Interviewer: The site features a phenylalanine on a loop of the target, a SAF domain-containing protein from Nitrospiraceae, possibly just one domain of it.

The target sequence is: MLIEALVPLQVKLPERELTVEAGQSVNLPEELAFKLLERAAGKVRVVTPPVLADLIPGAKIFWNSPLFGQCTGEIALPPENGWLVVHSHSVTGNLALVNLDWVGQVK

The starting binder, a nanobody numbered sequentially along its chain, is: QVQLQESGGGLVQPGGSLRLSCAASGSTSSIQEMGWYRQAPGKQRELVAAIKTGGSTNYADSVKGRFTISRDNAKNTVYLQMNSLKPEDTAVYYCTALLMFEPDLYWGQGTQVTVSS

Modelled complex:
Amino acid sequence: MLIEALVPLQVKLPERELTVEAGQSVNLPEELAFKLLERAAGKVRVVTPPVLADLIPGAKIFWNSPLFGQCTGEIALPPENGWLVVHSHSVTGNLALVNLDWVGQVK
Amino acid sequence: QVQLQESGGGLVQPGGSLRLSCAASGSTSSIQEMGWYRQAPGKQRELVAAIKTGGSTNYADSVKGRFTISRDNAKNTVYLQMNSLKPEDTAVYYCTALLMFEPDLYWGQGTQVTVSS
């Protein structure tokens, strides 16, 4: 799981310690990445682009809207030309167009 | 393509109010969302408020309860009512728009808001 540091961080691993500068990303095992996301909320973010095979109707999705911030919903249609149609939980009116560049996680 | 024109910036005392306006022109039928970003000296741009064509709004935590975004659909204009202004609200305020099928925001030229202590 790829994690971007929003502030300078020291990440302790079983075998070593990593220094991560603000704006740098580090690839961590999922267990460590989830712990870091819990412990350092607001200081890190997930930088994992979705795999197209995971972008299927019914999948739960999280994205970062340029004007509405963190949004959630469920994919309504497979991606086409870099866009998803999503049943939004965060937006009145049910359907949203979501660019793949905004996608943070697929659950 | 759209053009965004801000107005209403200026100098105000702490505790005062200002109302910013942003008029959109050009291909305005494609606009899905409009909003405001601000950039204080030495800081990164941050989202302030946004509104969808359907009326849903979003606010940064730092401005909730003090700022109100609204829109006039007939004029393609959004407003930012800024109440209870603080020195930390001092910034250049940028109008923004998100168009259908365009992932990047359109930006206005910005208007200076200065809250003197």

How does it sit?

Designer: All structures and binding effects here are model predictions, and experiments might disagree. The binder's CDR1 and CDR2 meet that phenylalanine, Phe68, its framework meets the neighboring target residues Pro66 and Leu67, and CDR3 reaches the target's Trp83, Leu97 and Trp102.

Interviewer: Mutations always refer to the binder. How does combining serine 56 to asparagine, leucine 98 to phenylalanine and proline 103 to alanine change affinity?

Designer: It probably lowers it. Leu98 and Pro103, in CDR3, both rest on the target's Trp102, so reshaping them may spoil that fit. No reliable pose emerges, and the three effects can't be separated.

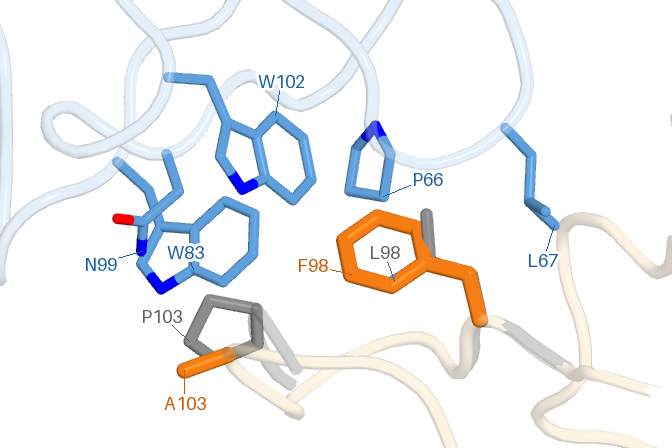
Leucine 98 to phenylalanine and proline 103 to alanine, overlaid on the earlier pose near Trp83 and Trp102, with old side chains gray, new ones orange and target residues blue. These views use one predicted model apiece and draw its polar contacts as dashes; a bond that most other predictions lack is treated as absent in the text.

Interviewer: Would you keep leucine 98 to isoleucine alone, or drop it?

Designer: Drop it; predicted binding suffers, and the pose is uncertain. Isoleucine is equally greasy but branches closer to the backbone, so shape may matter against the target's Trp102.

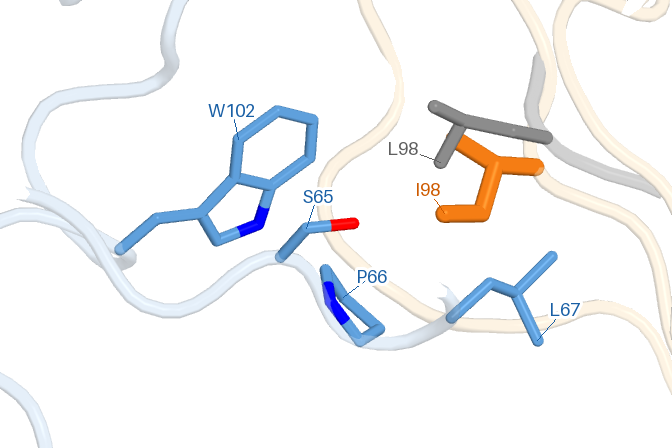
Leucine 98 to isoleucine, with the target's Pro66, Leu67 and Trp102.

Interviewer: Does lysine 52 to glutamate bind more tightly than the current lead?

Designer: No, predicted binding is essentially unchanged. Either side chain lies against the target's Phe68 and Val91, suggesting that charge matters little at this CDR2 position in this pose.

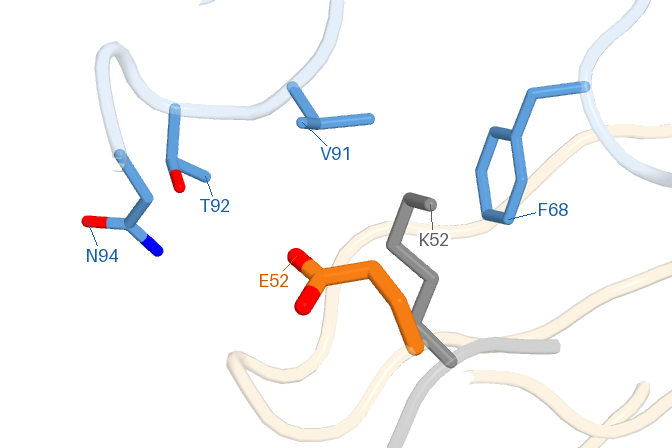
Lysine 52 to glutamate, with the target's Phe68 and Val91.

Interviewer: Are serine 56 to isoleucine, threonine 57 to tyrosine and leucine 105 to alanine together bad news?

Designer: Yes, for predicted binding, with no dependable pose. The two CDR2 residues only graze the target, whereas Leu105 in CDR3 covers its Pro66 and Leu67. Losing that cover is a plausible cause, though untested alone.

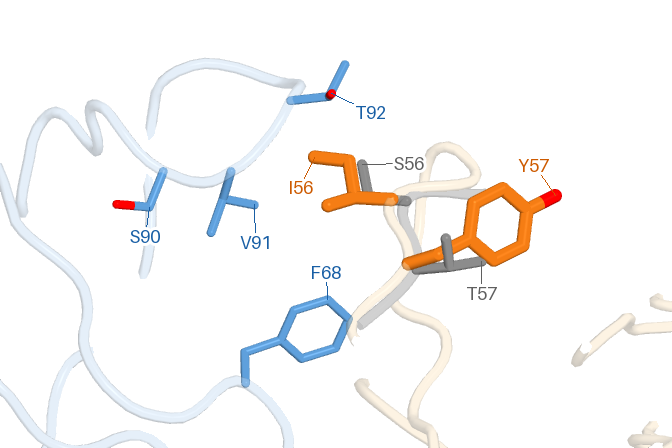
Serine 56 to isoleucine and threonine 57 to tyrosine, overlaid on the earlier pose near the target's Phe68 and Thr92.

Interviewer: What does serine 56 to tyrosine do to affinity?

Designer: Probably very little. The ring reaches the target's Val91, and the binder's Pro103 gains a backbone hydrogen bond to Trp102, but these contacts bring no evident benefit.

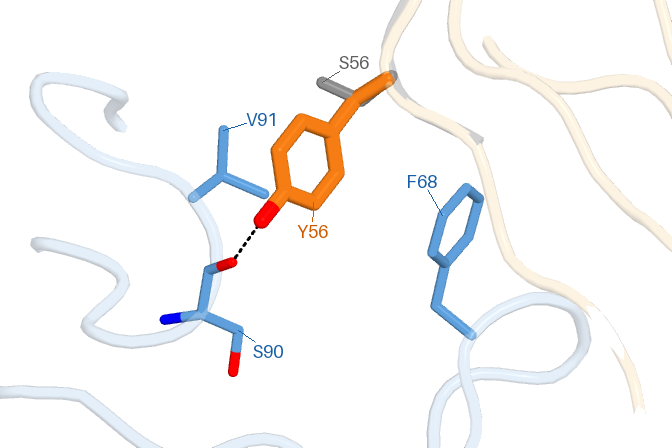
Serine 56 to tyrosine near the target's Val91, with the old binder overlaid on the new pose.

Interviewer: Keep or drop glutamate 33 to proline?

Designer: Drop it; modelled binding suffers and the placement is doubtful. Glu33 in CDR1 lies against the target's Phe68. Proline may shorten that reach or distort the backbone.

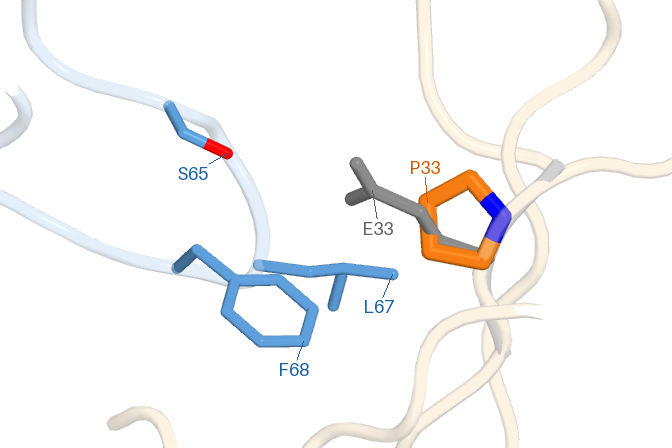
Glutamate 33 to proline, overlaid on the earlier pose near the target's Ser65 and Phe68.

Interviewer: Is binding tighter with asparagine 58 to methionine, leucine 98 to isoleucine and proline 103 to isoleucine?

Designer: No; it is predicted to be weaker, without a trustworthy pose. Methionine can't reproduce the hydrogen bond from Asn58 in CDR2 to the target's Leu67 backbone, but isoleucine at 98 is already unfavorable alone and might suffice.

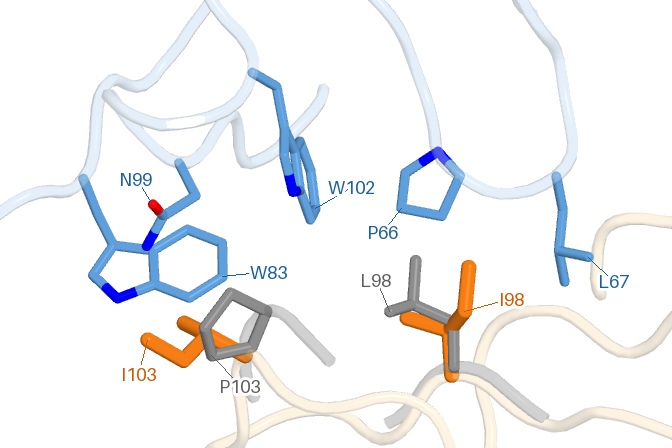
Proline 103 and leucine 98 to isoleucine, overlaid on the earlier pose near the target's Trp83 and Trp102.

Interviewer: Is proline 103 to arginine bad news?

Designer: No, the prediction is good news. Proline touches the target's Trp83, Asn99 and Trp102. Arginine keeps the latter two and adds a salt bridge to Asp101, which likely explains the gain. This becomes the current lead.

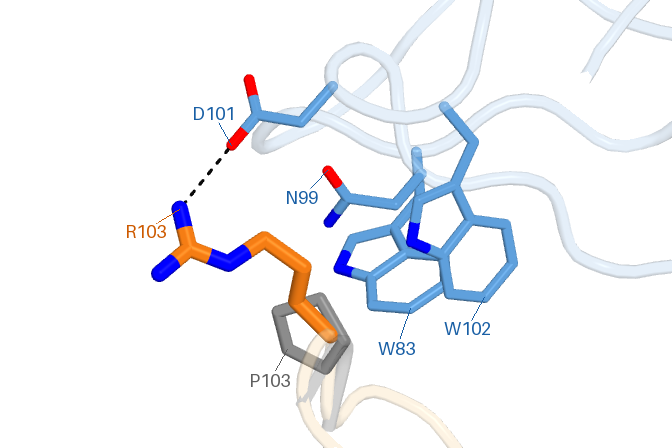
Proline 103 to arginine, with the target's Asn99, Asp101 and Trp102.

Interviewer: With that arginine in place, how does serine 56 to tyrosine affect affinity?

Designer: It probably leaves it unchanged again. Serine only brushes the target's Phe68, while the ring now settles on Thr92. Its shifting partners suggest it has no well-defined pocket, and the lead keeps serine.

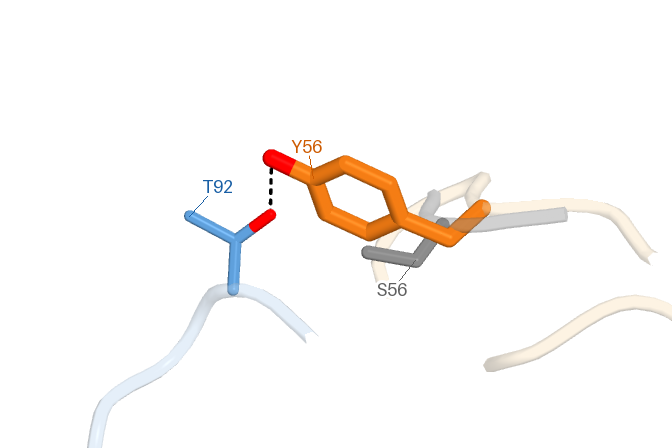
Serine 56 to tyrosine, with the target's Thr92.

Interviewer: Would you keep lysine 52 to glutamate, serine 56 to tyrosine and asparagine 58 to arginine together?

Designer: Keep them; predicted binding improves, giving a new lead. Glu52 stays on the target's Phe68 and adds hydrogen bonds to Ser88 and Asn94, while Tyr56 meets His89. At 58, the hydrogen bond moves from the Leu67 backbone to that of Phe68. The binder's Gln32 also engages Ala96 and Leu97, while its Leu47 leaves Leu67. Glu52 and Tyr56 were each neutral earlier, but Arg58 is never tested alone, so the credit belongs to the combination.

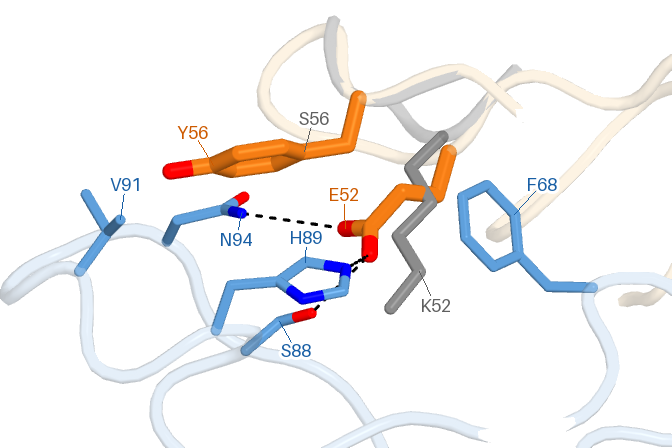
Lysine 52 to glutamate and serine 56 to tyrosine near the target's Ser88, His89 and Asn94, with the old binder overlaid on the new pose.

Interviewer: Do glutamine 32 to arginine, isoleucine 51 to histidine and phenylalanine 101 to tyrosine tighten binding?

Designer: No; the modelled binding is far weaker. Their own contacts change little, apart from residue 32 in CDR1 leaving the target's Ala96. Elsewhere, despite some new contacts, the binder's Glu33 loses a hydrogen bond to Ser65, and Glu52 loses those to Ser88 and Asn94. That disruption may be the cost, though no single mutation can be blamed.

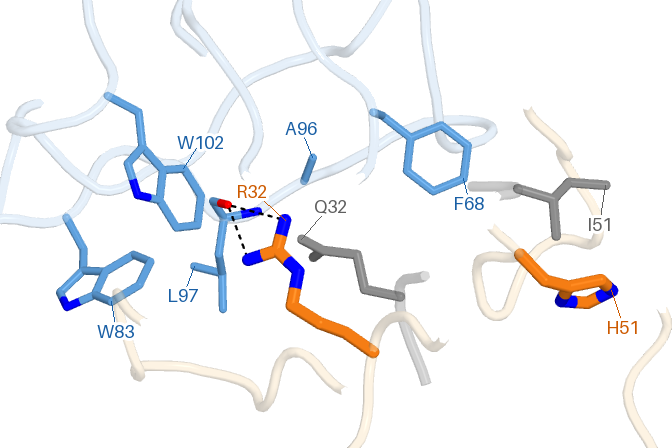
Glutamine 32 to arginine and isoleucine 51 to histidine, with the target's Phe68, Ala96 and Leu97.

Interviewer: Is it bad news to combine glycine 54 to serine, tyrosine 56 to asparagine and arginine 58 to glutamate?

Designer: Yes, very bad news for predicted binding, and no convincing pose remains. In the lead, these CDR2 residues hold the target's Asn94, His89 and Phe68 respectively. Glutamate can't donate arginine's hydrogen bond to the backbone, which may be part of the loss.

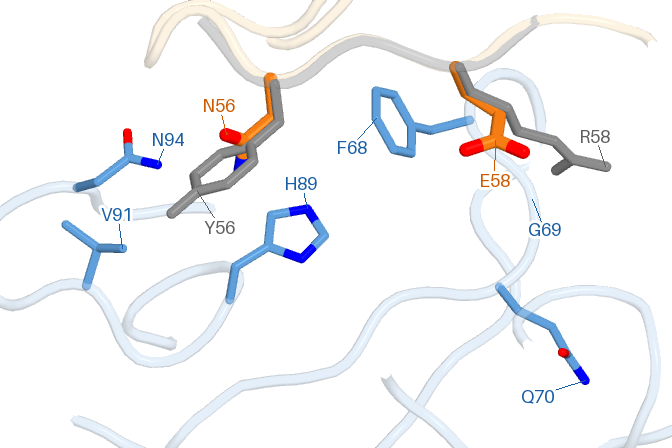
Tyrosine 56 to asparagine and arginine 58 to glutamate, overlaid on the earlier pose near the target's Phe68 and His89.

Interviewer: How does phenylalanine 101 to glycine change affinity?

Designer: It probably raises it, and this becomes the lead. The CDR3 ring lies on the target's Trp83 and Leu97, which glycine scarcely reaches. The binder's Glu52 gains contact with His89 but loses its bond to Asn94, and Gln32 loses packing against Leu97. The contacts don't explain the gain; perhaps glycine lets the loop relax.

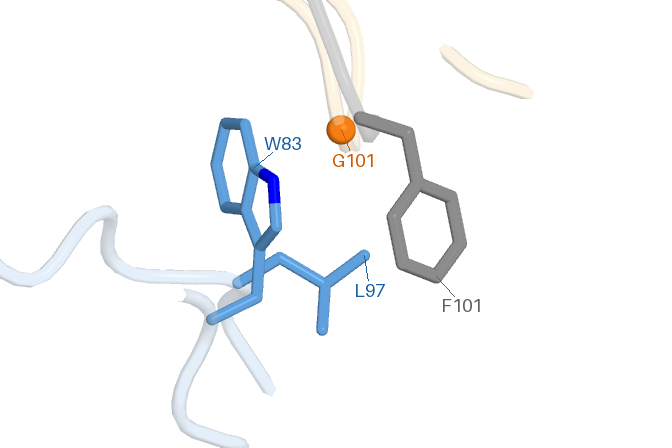
Phenylalanine 101 to glycine, with the target's Trp83 and Leu97.

Interviewer: Keep or drop threonine 57 to valine?

Designer: Either way; predicted binding doesn't shift. These similarly shaped residues only skim the target's Phe68, so the hydroxyl seems dispensable. The lead retains threonine.

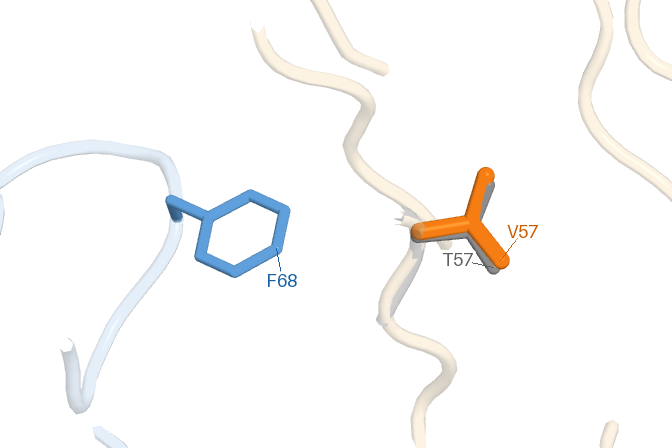
Threonine 57 to valine near the target's Phe68, with the old binder overlaid on the new pose.

Interviewer: Does alanine 50 to glutamate bind more tightly?

Designer: No; it is expected to bind much more weakly, with no credible pose. Ala50 in CDR2 sits against the target's Phe68, where a longer, charged side chain probably crowds the ring and is hard to solvate.

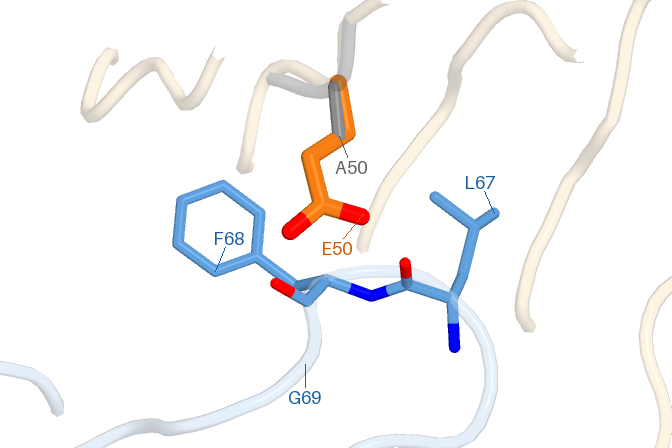
Alanine 50 to glutamate, overlaid on the earlier pose near the target's Leu67 and Phe68.

Interviewer: Are glutamate 33 to leucine, alanine 50 to glycine and glycine 54 to aspartate bad news together?

Designer: Yes, predicted binding falls sharply and the pose is unresolved. Leucine can't make Glu33's hydrogen bonds to the target's Ser65 and Phe68 backbone, glycine removes a methyl from beside Phe68, and aspartate may disturb the backbone bond to Asn94. Any could contribute.

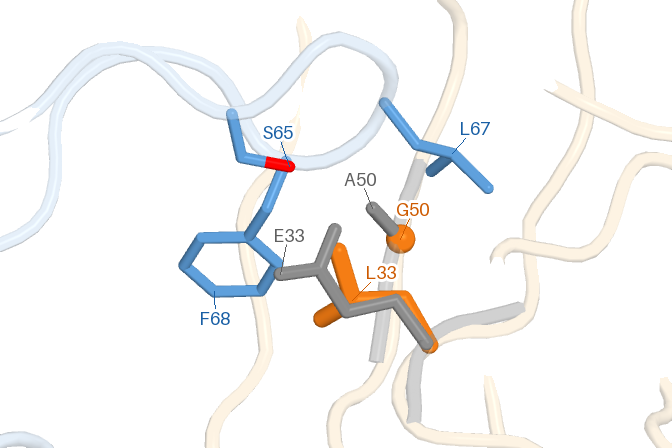
Glutamate 33 to leucine and alanine 50 to glycine, overlaid on the earlier pose near the target's Ser65 and Phe68.

Interviewer: What does leucine 98 to tryptophan do to affinity?

Designer: It probably lowers it greatly, leaving no reliable pose. Leu98 now fits against both Pro66 and Trp102 of the target, and an indole may be too large there.

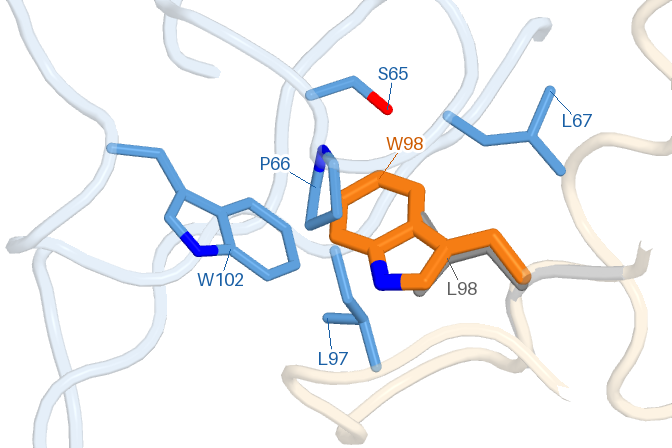
Leucine 98 to tryptophan, overlaid on the earlier pose near the target's Pro66 and Trp102.

Interviewer: Would you keep leucine 98 to isoleucine in this lead?

Designer: Drop it; predicted binding suffers badly, again with an uncertain pose. Even an isomer fails to replace leucine, suggesting that the space by the target's Pro66 and Trp102 selects for shape.

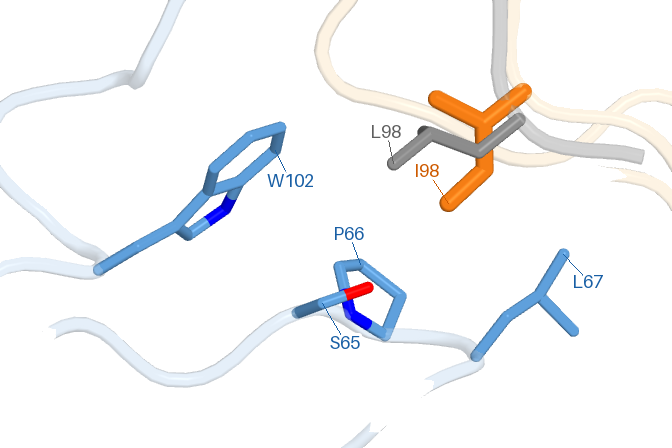
Leucine 98 to isoleucine, with the target's Pro66 and Trp102.

Interviewer: Which design comes out best?

Designer: The lead carrying Glu52, Tyr56, Arg58, Gly101 and Arg103. It is predicted to bind far better than the start, with moderate confidence in its interface.

Its sequence is: QVQLQESGGGLVQPGGSLRLSCAASGSTSSIQEMGWYRQAPGKQRELVAAIETGGYTRYADSVKGRFTISRDNAKNTVYLQMNSLKPEDTAVYYCTALLMGERDLYWGQGTQVTVSS

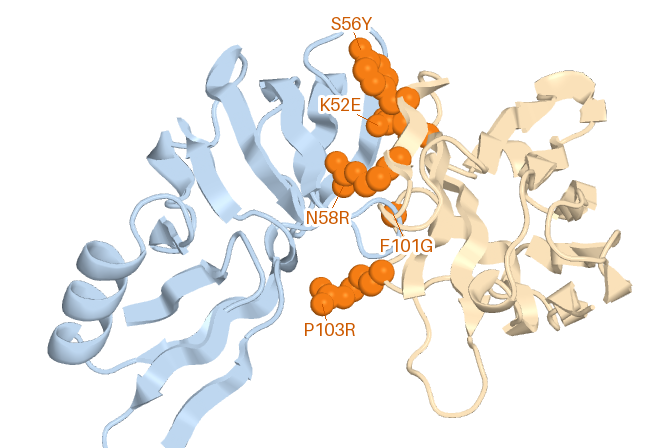
The final complex, with the target pale blue, the binder pale orange and side chains that differ from the start as orange spheres.

Interviewer: So what does this target want from a binder?

Designer: The predictions favor enclosing the target's Pro66, Leu67 and Phe68 with a small Ala50, aliphatic Leu98 and Leu105, and Tyr37. They favor polar partners around that patch: Glu33 for Ser65, and Glu52, Tyr56 and Arg58 as a set, reaching His89, Phe68 and Gln70, with Gly54's backbone bonding to Asn94. In CDR3, they prefer arginine at 103, pairing with the target's Asp101, and glycine over phenylalanine at 101. Binder position 57 accepts threonine or valine. The changes to avoid are a large charged residue at 50, proline at 33, and extra bulk or early branching at 98.